The target is a PPM-type phosphatase domain-containing protein from unclassified Cyanobacteriota, possibly just one domain of it.

Target sequence: MTLAFIYDLDGDRVRQTEASFAQSVDSAVILETINEMLNGNLTEGIEQALTKIQQRDADRYSFALGDLEGVIERNESDRIYIGIWEEDLH

Starting antibody Fv, with heavy chain (HC) and light chain (LC) each numbered sequentially: VH: EVQLVESGGGLVQPGGSLRLSCAASGFTFSDSRIHWVRQAPGKGLEWVASIIIRRGSTSYADSVKGRFTISADTSKNTAYLQMNSLRAEDTAVYYCARGAELGVDFLHRHAFVYWGQGTLVTVSS VL: DIQMTQSPSSLSASVGDRVTITCRASQSIVIILLAWYQQKPGKAPKLLIYSARYLQSGVPSRFSGSRSGTDFTLTISSLQPEDFATYYCQQDSDSLIYTFGQGTKVELK

In silico complex, binder last:
Amino acid sequence: MTLAFIYDLDGDRVRQTEASFAQSVDSAVILETINEMLNGNLTEGIEQALTKIQQRDADRYSFALGDLEGVIERNESDRIYIGIWEEDLH
Amino acid sequence: EVQLVESGGGLVQPGGSLRLSCAASGFTFSDSRIHWVRQAPGKGLEWVASIIIRRGSTSYADSVKGRFTISADTSKNTAYLQMNSLRAEDTAVYYCARGAELGVDFLHRHAFVYWGQGTLVTVSS
Amino acid sequence: DIQMTQSPSSLSASVGDRVTITCRASQSIVIILLAWYQQKPGKAPKLLIYSARYLQSGVPSRFSGSRSGTDFTLTISSLQPEDFATYYCQQDSDSLIYTFGQGTKVELK
Repeated sequence: MTLAFIYDLDGDRVRQTEASFAQSVDSAVILETINEMLNGNLTEGIEQALTKIQQRDADRYSFALGDLEGVIERNESDRIYIGIWEEDLH
Repeated sequence: EVQLVESGGGLVQPGGSLRLSCAASGFTFSDSRIHWVRQAPGKGLEWVASIIIRRGSTSYADSVKGRFTISADTSKNTAYLQMNSLRAEDTAVYYCARGAELGVDFLHRHAFVYWGQGTLVTVSS
Repeated sequence: DIQMTQSPSSLSASVGDRVTITCRASQSIVIILLAWYQQKPGKAPKLLIYSARYLQSGVPSRFSGSRSGTDFTLTISSLQPEDFATYYCQQDSDSLIYTFGQGTKVELK
């Protein structure tokens, strides 16, 4: 698991969070991490999307939730990537 | 430095076949997404096909499904576009393109940053 | 399938003019990965803007991008002679499907 923060200096706020998981990681671990990145606002849509992506029935799920946008994606190295950031910051 | 070089274009009759190649260097080929984009003379850009190399996942524009096949050979760092049952409307310059490296964030990684020079396919009797 | 409709299809402008090109998605969905490309005759396209608003390395700061809902805008704040070209937006969907707009030709007088 890799968790990283990317600053945009224009506002002193963390603008992005990212996590990356090997395919073998249990979905429960991944969902708990996403839930923390969303400040406890995990949705059923995101849970269902992760299941499809882990099963290789989908490649990517893009979502918007309040002021946040995010993505779950099986990347080019076959890892599960999660990126969450503030929606179009103005 | 990243390079993409297309080859294999030429003149072919309707109903014929051609195979295009996209020779790649300067990046980890197996960790890549490779795309084919075409442009008919005087027209706009049209996405044709994509492949995620490591997974072998492919996708195609509706206009080419069943006729074109994208593939890759990691031992040669080369992607291919096999074009069968060619039609006059397939006449175009064919580009291959690639996103940025995996080390770049998601927002940047998937944009088509690297393009080849293009290879011309002419389908004419 | 998401279609991207660009407007205008062409325009003529003078050096120093502010130029605005719009790209609109056919469906109200989450669009994170919208890119803008510049293409000059006989050349491959060149990435200008990624994710609607960020400048690609080496692109002059007179280029900018913005988003409002499903409307995406490319702006050239002060048109230069080297900016005559055709501009394309491009959407990258969740299902590994990509769609280019029809293009906007910018002609310098």

All structures and binding changes here are computed, and none has been confirmed by measurement.

The first variant combines HC D105S, LC L34F and LC L96Y. HC D105 grazes target I6, Q16 and E18, LC L34 has no steady contact, and LC L96 brushes target D59. Binding after these substitutions is predicted to be stronger, and the variant becomes the baseline. LC Y96 lies against target D59 and R60 and hydrogen-bonds to E73 and the R74 backbone, while the other new residues make no lasting contact. The tyrosine's reach and hydroxyl may help, though its effect is not isolated.

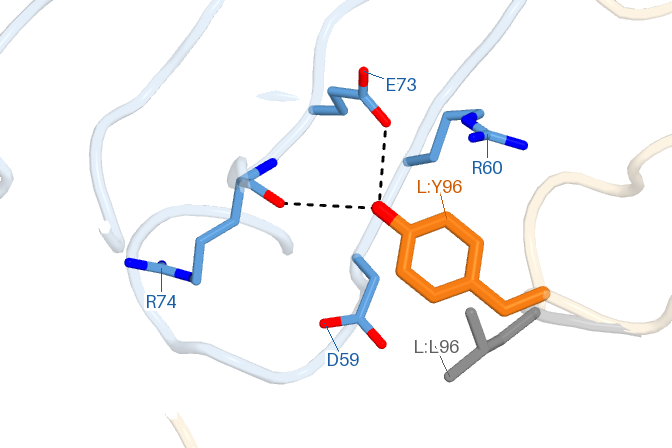
LC L96Y beside target D59, R60, E73 and R74, with the old side chain gray, the new one orange and target residues blue. The close-ups each come from a single predicted structure, whose polar contacts are dashed; a bond that most other predictions lack is treated as absent in the text.

Next come HC L102I, HC F106L and LC Y96N. HC L102 rests on target N75 and E76, HC F106 on Q16, E18, Y81 and W85, and LC Y96 on D59 and R60. The computed change in binding is essentially none, so the baseline stays. HC I102 keeps target E76, HC L106 settles against V71, Y81, G83 and W85, and LC N96 hydrogen-bonds to D59. The replacement contacts may offset those lost.

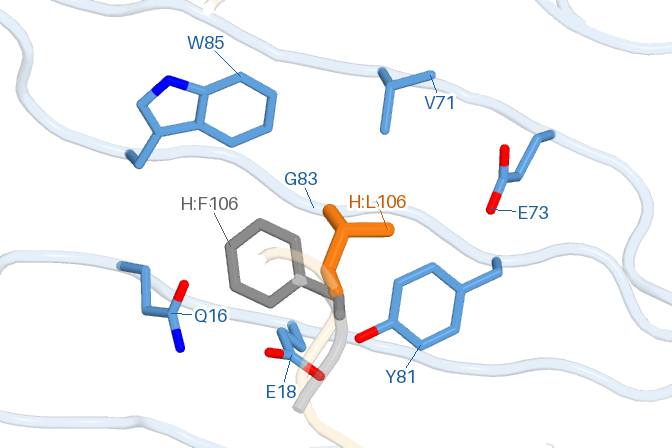
HC F106L with target Q16, E18, V71, E73, Y81, G83 and W85.

HC D31G is paired with LC I32P and L33I. HC D31 skims target E76 and S77, LC I32 contacts V71 and W85, and LC L33 leans on R60. The predicted outcome for target engagement is a large loss, and the substitutions are dropped. LC P32 only grazes target E69, LC I33 loosens on R60, and HC G31 stays marginal. Lost hydrophobic contact and proline's constraint on CDR-L1 are plausible causes.

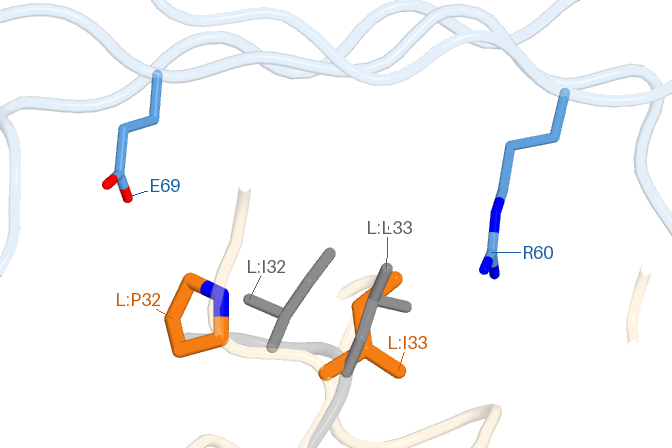
LC I32P and L33I near target R60 and E69, with the old binder laid onto the new pose.

HC H110Y replaces a CDR-H3 histidine that hydrogen-bonds to target E73. Modelled binding is stronger, making this the baseline. HC Y110 keeps the bond and also lies against E73, while LC D94 gains a salt bridge to target R60. The larger ring probably fills the site better while still offering the carboxylate a donor.

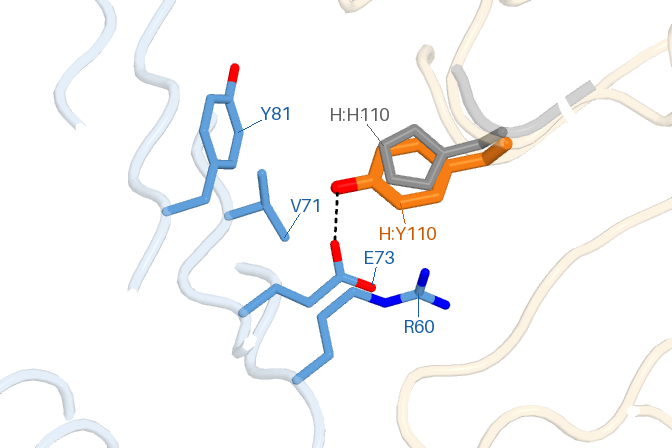
HC H110Y with target R60, V71, E73 and Y81.

HC F106H alters the CDR-H3 ring that now rests on target Q16, E18 and W85. No appreciable binding change is predicted, and phenylalanine stays. Histidine preserves those contacts and adds hydrogen bonds to target Q16 and Y81. These may only repay the cost of removing a polar ring from water.

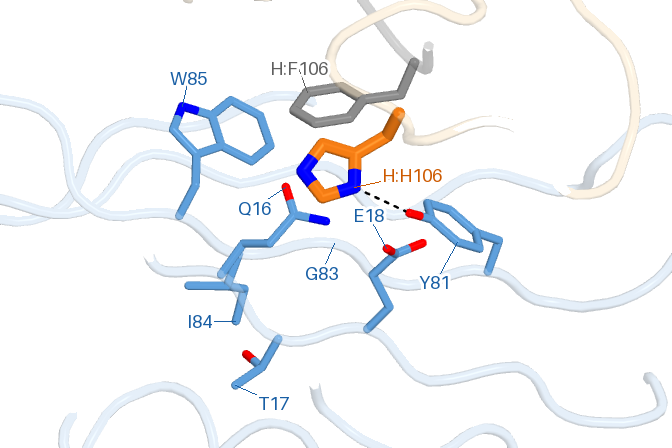
HC F106H with target Q16, T17, E18, Y81, G83, I84 and W85.

LC R53Y, in CDR-L2, replaces an arginine that hydrogen-bonds to the backbone of target L89. The computed outcome for engagement is no real change, so arginine is retained. The tyrosine hydrogen-bonds to target D88 and lies against D88 and H90, apparently trading one contact near the target's C-terminus for a comparable set.

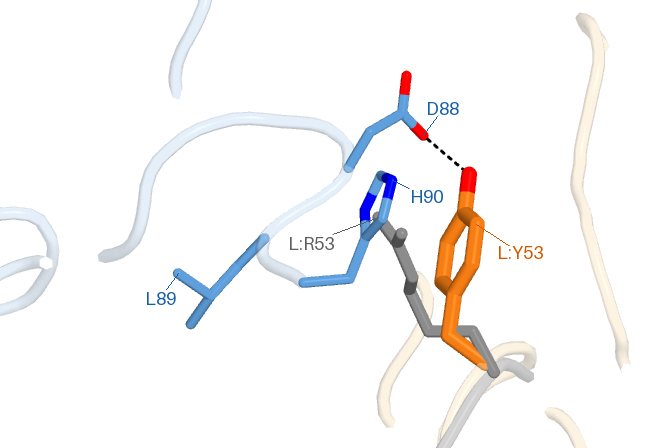
LC R53Y with target D88, L89 and H90.

The next variant carries HC R109A, LC L33I and LC Y54V. HC R109 lies along target Y81, LC L33 meets R60, and LC Y54 brushes L89. Binding is predicted to be weaker, and the baseline holds. HC A109 and LC V54 have no steady contact, and LC I33 again loosens on target R60. The loss may reflect reduced contact at any of these positions.

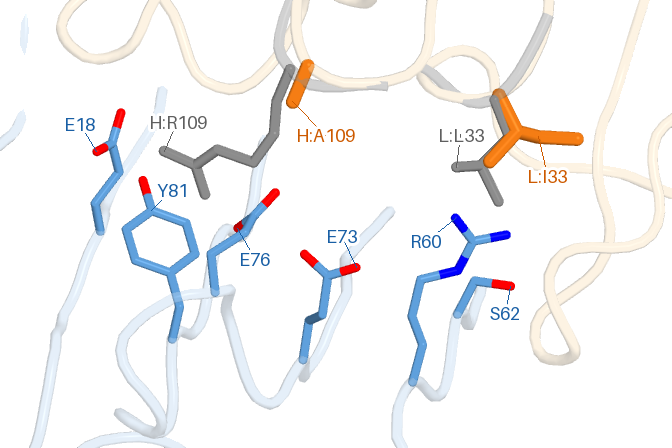
HC R109A and LC L33I with target E18, R60, S62, E73, E76 and Y81.

HC Y110L exchanges the tyrosine that touches and hydrogen-bonds to target E73. The modelled change in binding is a decrease, so tyrosine stays. Leucine only skims target R60 and E73, and the salt bridge from LC D94 to R60 disappears. Taken with the histidine result, this suggests that the site favors both a sizeable ring and a hydrogen-bond donor.

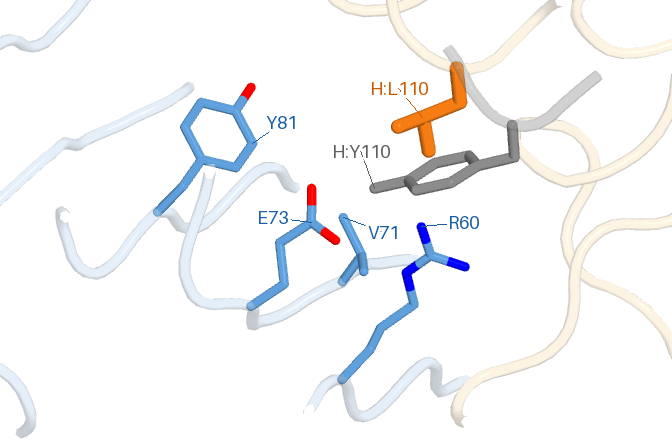
HC Y110L with target R60, V71, E73 and Y81.

HC L107I and R109K are combined with LC V30P. HC L107 has no steady contact, HC R109 rests on target Y81, and LC V30 touches S62, F63, E69 and W85. The predicted outcome for engagement is a loss, and none is kept. HC I107 grazes target V14 and Q16, HC K109 forms a salt bridge to E73 in place of the Y81 contact, and LC P30 loses F63. Lysine may be a poor substitute for arginine's flat guanidinium, or proline may strain CDR-L1.

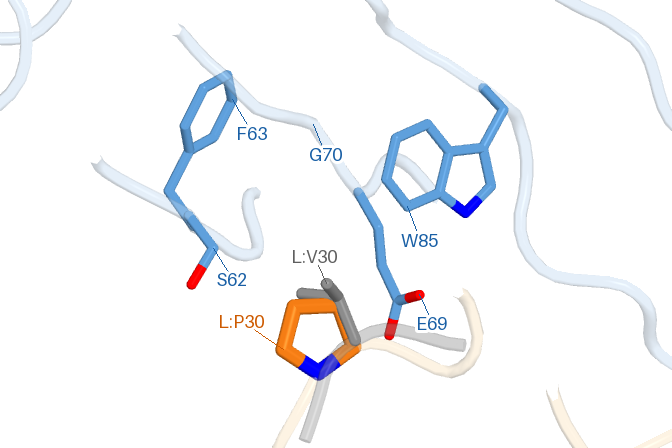
LC V30P with target S62, F63, E69, G70 and W85.

LC Y54H changes a CDR-L2 residue in only glancing contact with target L89. Computed binding is about the same, and the baseline is unchanged. Histidine makes no steady contact, so the tyrosine probably contributes little in this baseline.

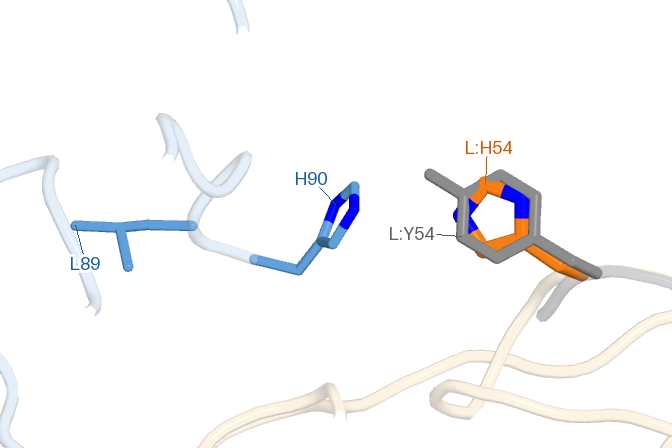
LC Y54H near target L89 and H90.

HC R33N, HC L102D and LC Y96G follow. HC R33, in CDR-H1, forms salt bridges with target E73 and E76, although it sits near the like-charged R60. HC L102 skims target N75, E76 and S77, and LC Y96 contacts D59, R60 and E73. The predicted change in binding is a decrease, so the variant is set aside. HC N33 just reaches target E76, LC G96 loses its contacts, and HC D102 hydrogen-bonds to S77 but lies near E76. Removing a positive charge and adding a negative one likely suits this acidic patch poorly.

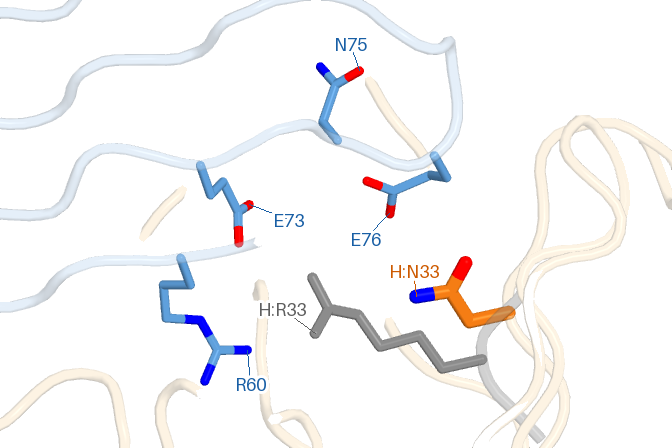
HC R33N with target R60, E73, N75 and E76.

Another variant joins HC R55I with LC S93T and D94I. HC R55, in CDR-H2, pairs with target D59 and hydrogen-bonds to the R74 backbone. In CDR-L3, LC S93 bonds through its backbone to target R60, while LC D94 contacts R60, Y61 and S62, with a salt bridge to R60 and hydrogen bonds to S62. The modelled outcome for engagement is a large loss, and the baseline stands. LC T93 keeps its bond, but HC I55 touches only target D78, and LC I94 scarcely reaches R60 and S62. Neither isoleucine can supply the lost polar interactions, which probably explains the drop.

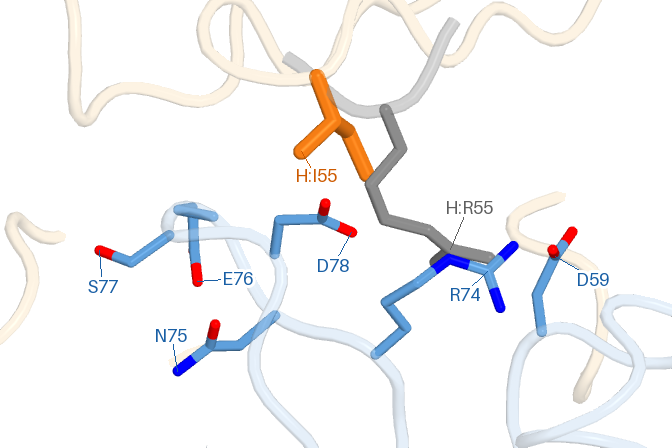
HC R55I with target D59, R74, N75, E76, S77 and D78.

HC L102G removes a CDR-H3 side chain that skims target N75, E76 and S77. Predicted binding is about the same, and leucine stays. Glycine makes no steady contact, suggesting that this side chain is dispensable.

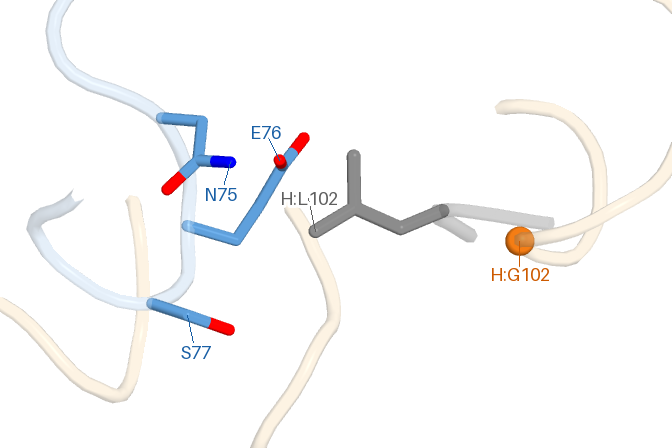
HC L102G near target N75, E76 and S77.

HC I52R and F106L are tested with LC D94Y. HC I52 rests on target E76, HC F106 on Q16, E18 and W85, and LC D94 holds R60 and S62. The computed change in binding is a large decrease, and none is carried forward. The complex cannot be modelled with confidence, so its contacts offer no explanation. Since HC L106 was tolerated in an earlier combination, suspicion falls on crowding by HC R52 or the loss of LC D94.

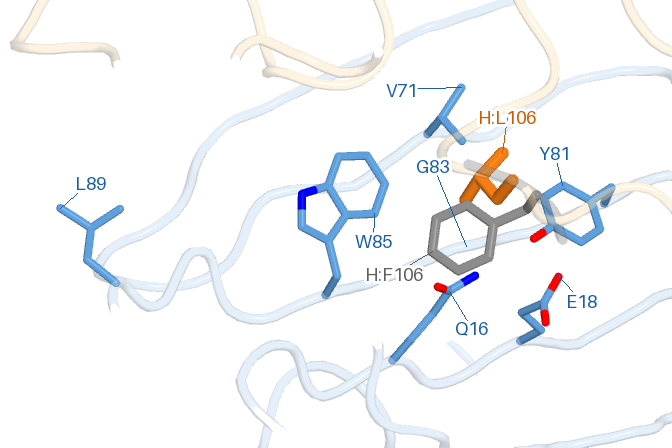
HC F106L with target Q16, E18, V71, Y81, G83, W85 and L89.

HC S30D and V104P are combined with LC I31S. Neither HC residue has a steady contact, while LC I31 leans on target W85 and bonds through its backbone to E69. The predicted outcome for engagement is an improvement, and this becomes the baseline. LC S31 keeps the backbone bond and adds hydrogen bonds to target E69, W85 and E87. HC P104 makes a backbone hydrogen bond to target Y7, and HC D30 stays out of contact. A small hydroxyl may suit the polar groups around W85, and proline may steady CDR-H3, but their contributions cannot be separated.

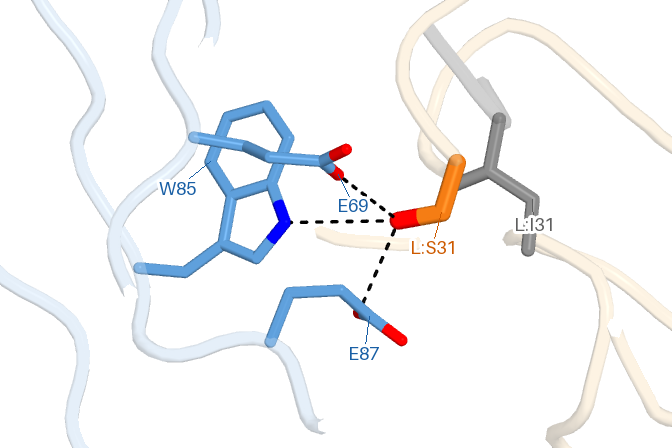
LC I31S with target E69, W85 and E87.

HC D31Q comes with LC S95N and Y98I. HC D31 brushes target E76 and S77, LC S95 brushes D59, and LC Y98 has no steady contact. Modelled binding is about the same, so the baseline remains. HC Q31 grazes target E76, and neither new LC residue engages the target, consistent with peripheral positions.

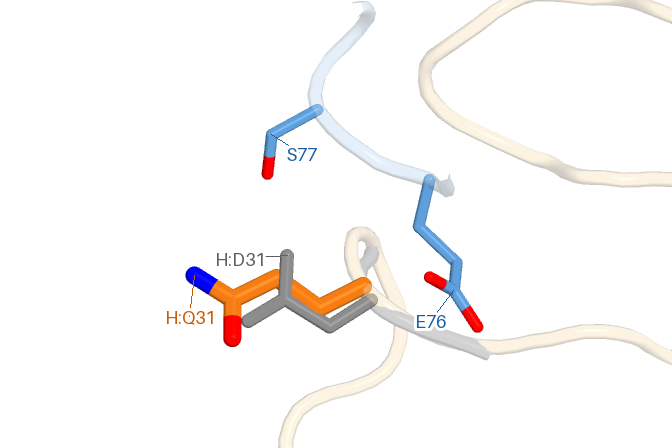
HC D31Q near target E76 and S77.

The best design carries HC S30D, V104P, D105S and H110Y with LC I31S, L34F and L96Y. Its interface is modelled with confidence, and it is predicted to bind far better than the starting antibody.

Final sequence: VH: EVQLVESGGGLVQPGGSLRLSCAASGFTFDDSRIHWVRQAPGKGLEWVASIIIRRGSTSYADSVKGRFTISADTSKNTAYLQMNSLRAEDTAVYYCARGAELGPSFLHRYAFVYWGQGTLVTVSS VL: DIQMTQSPSSLSASVGDRVTITCRASQSIVSILFAWYQQKPGKAPKLLIYSARYLQSGVPSRFSGSRSGTDFTLTISSLQPEDFATYYCQQDSDSYIYTFGQGTKVELK

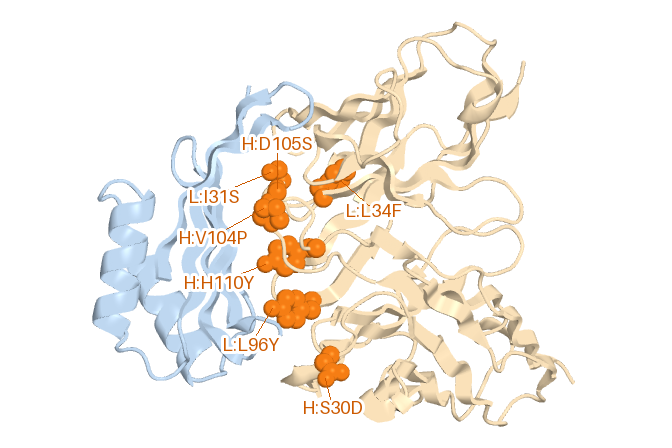
The whole final complex, with the target pale blue, the binder pale orange and side chains that differ from the start as orange spheres.

The predictions favor positive charges and hydrogen-bond donors facing target D59, E73 and E76. Arginines at HC 33, 55 and 109 supply the charge, and tyrosine at HC 110, the only improvement isolated by a single substitution, supplies a ring and a donor. LC Y96 serves the same patch, although asparagine is tolerated there in one combination. Target R60 and S62 favor a short acidic side chain at LC 94, supported by the LC D92 salt bridge and LC L33 against R60.

Around target W85, the predictions favor hydrophobic contact from LC V30, LC I32 and HC L107, with a small hydroxyl at LC 31 toward E69 and E87. HC 106 accepts phenylalanine or histidine, and HC 102, LC 53 and LC 54 also allow some latitude.

The models disfavor leucine at HC 110. With less certainty, because these substitutions come in groups, they also argue against replacing the three HC arginines or LC D94, placing another acid beside target E76, putting arginine at HC 52 or isoleucine at LC 33, and introducing proline at LC 30 or 32.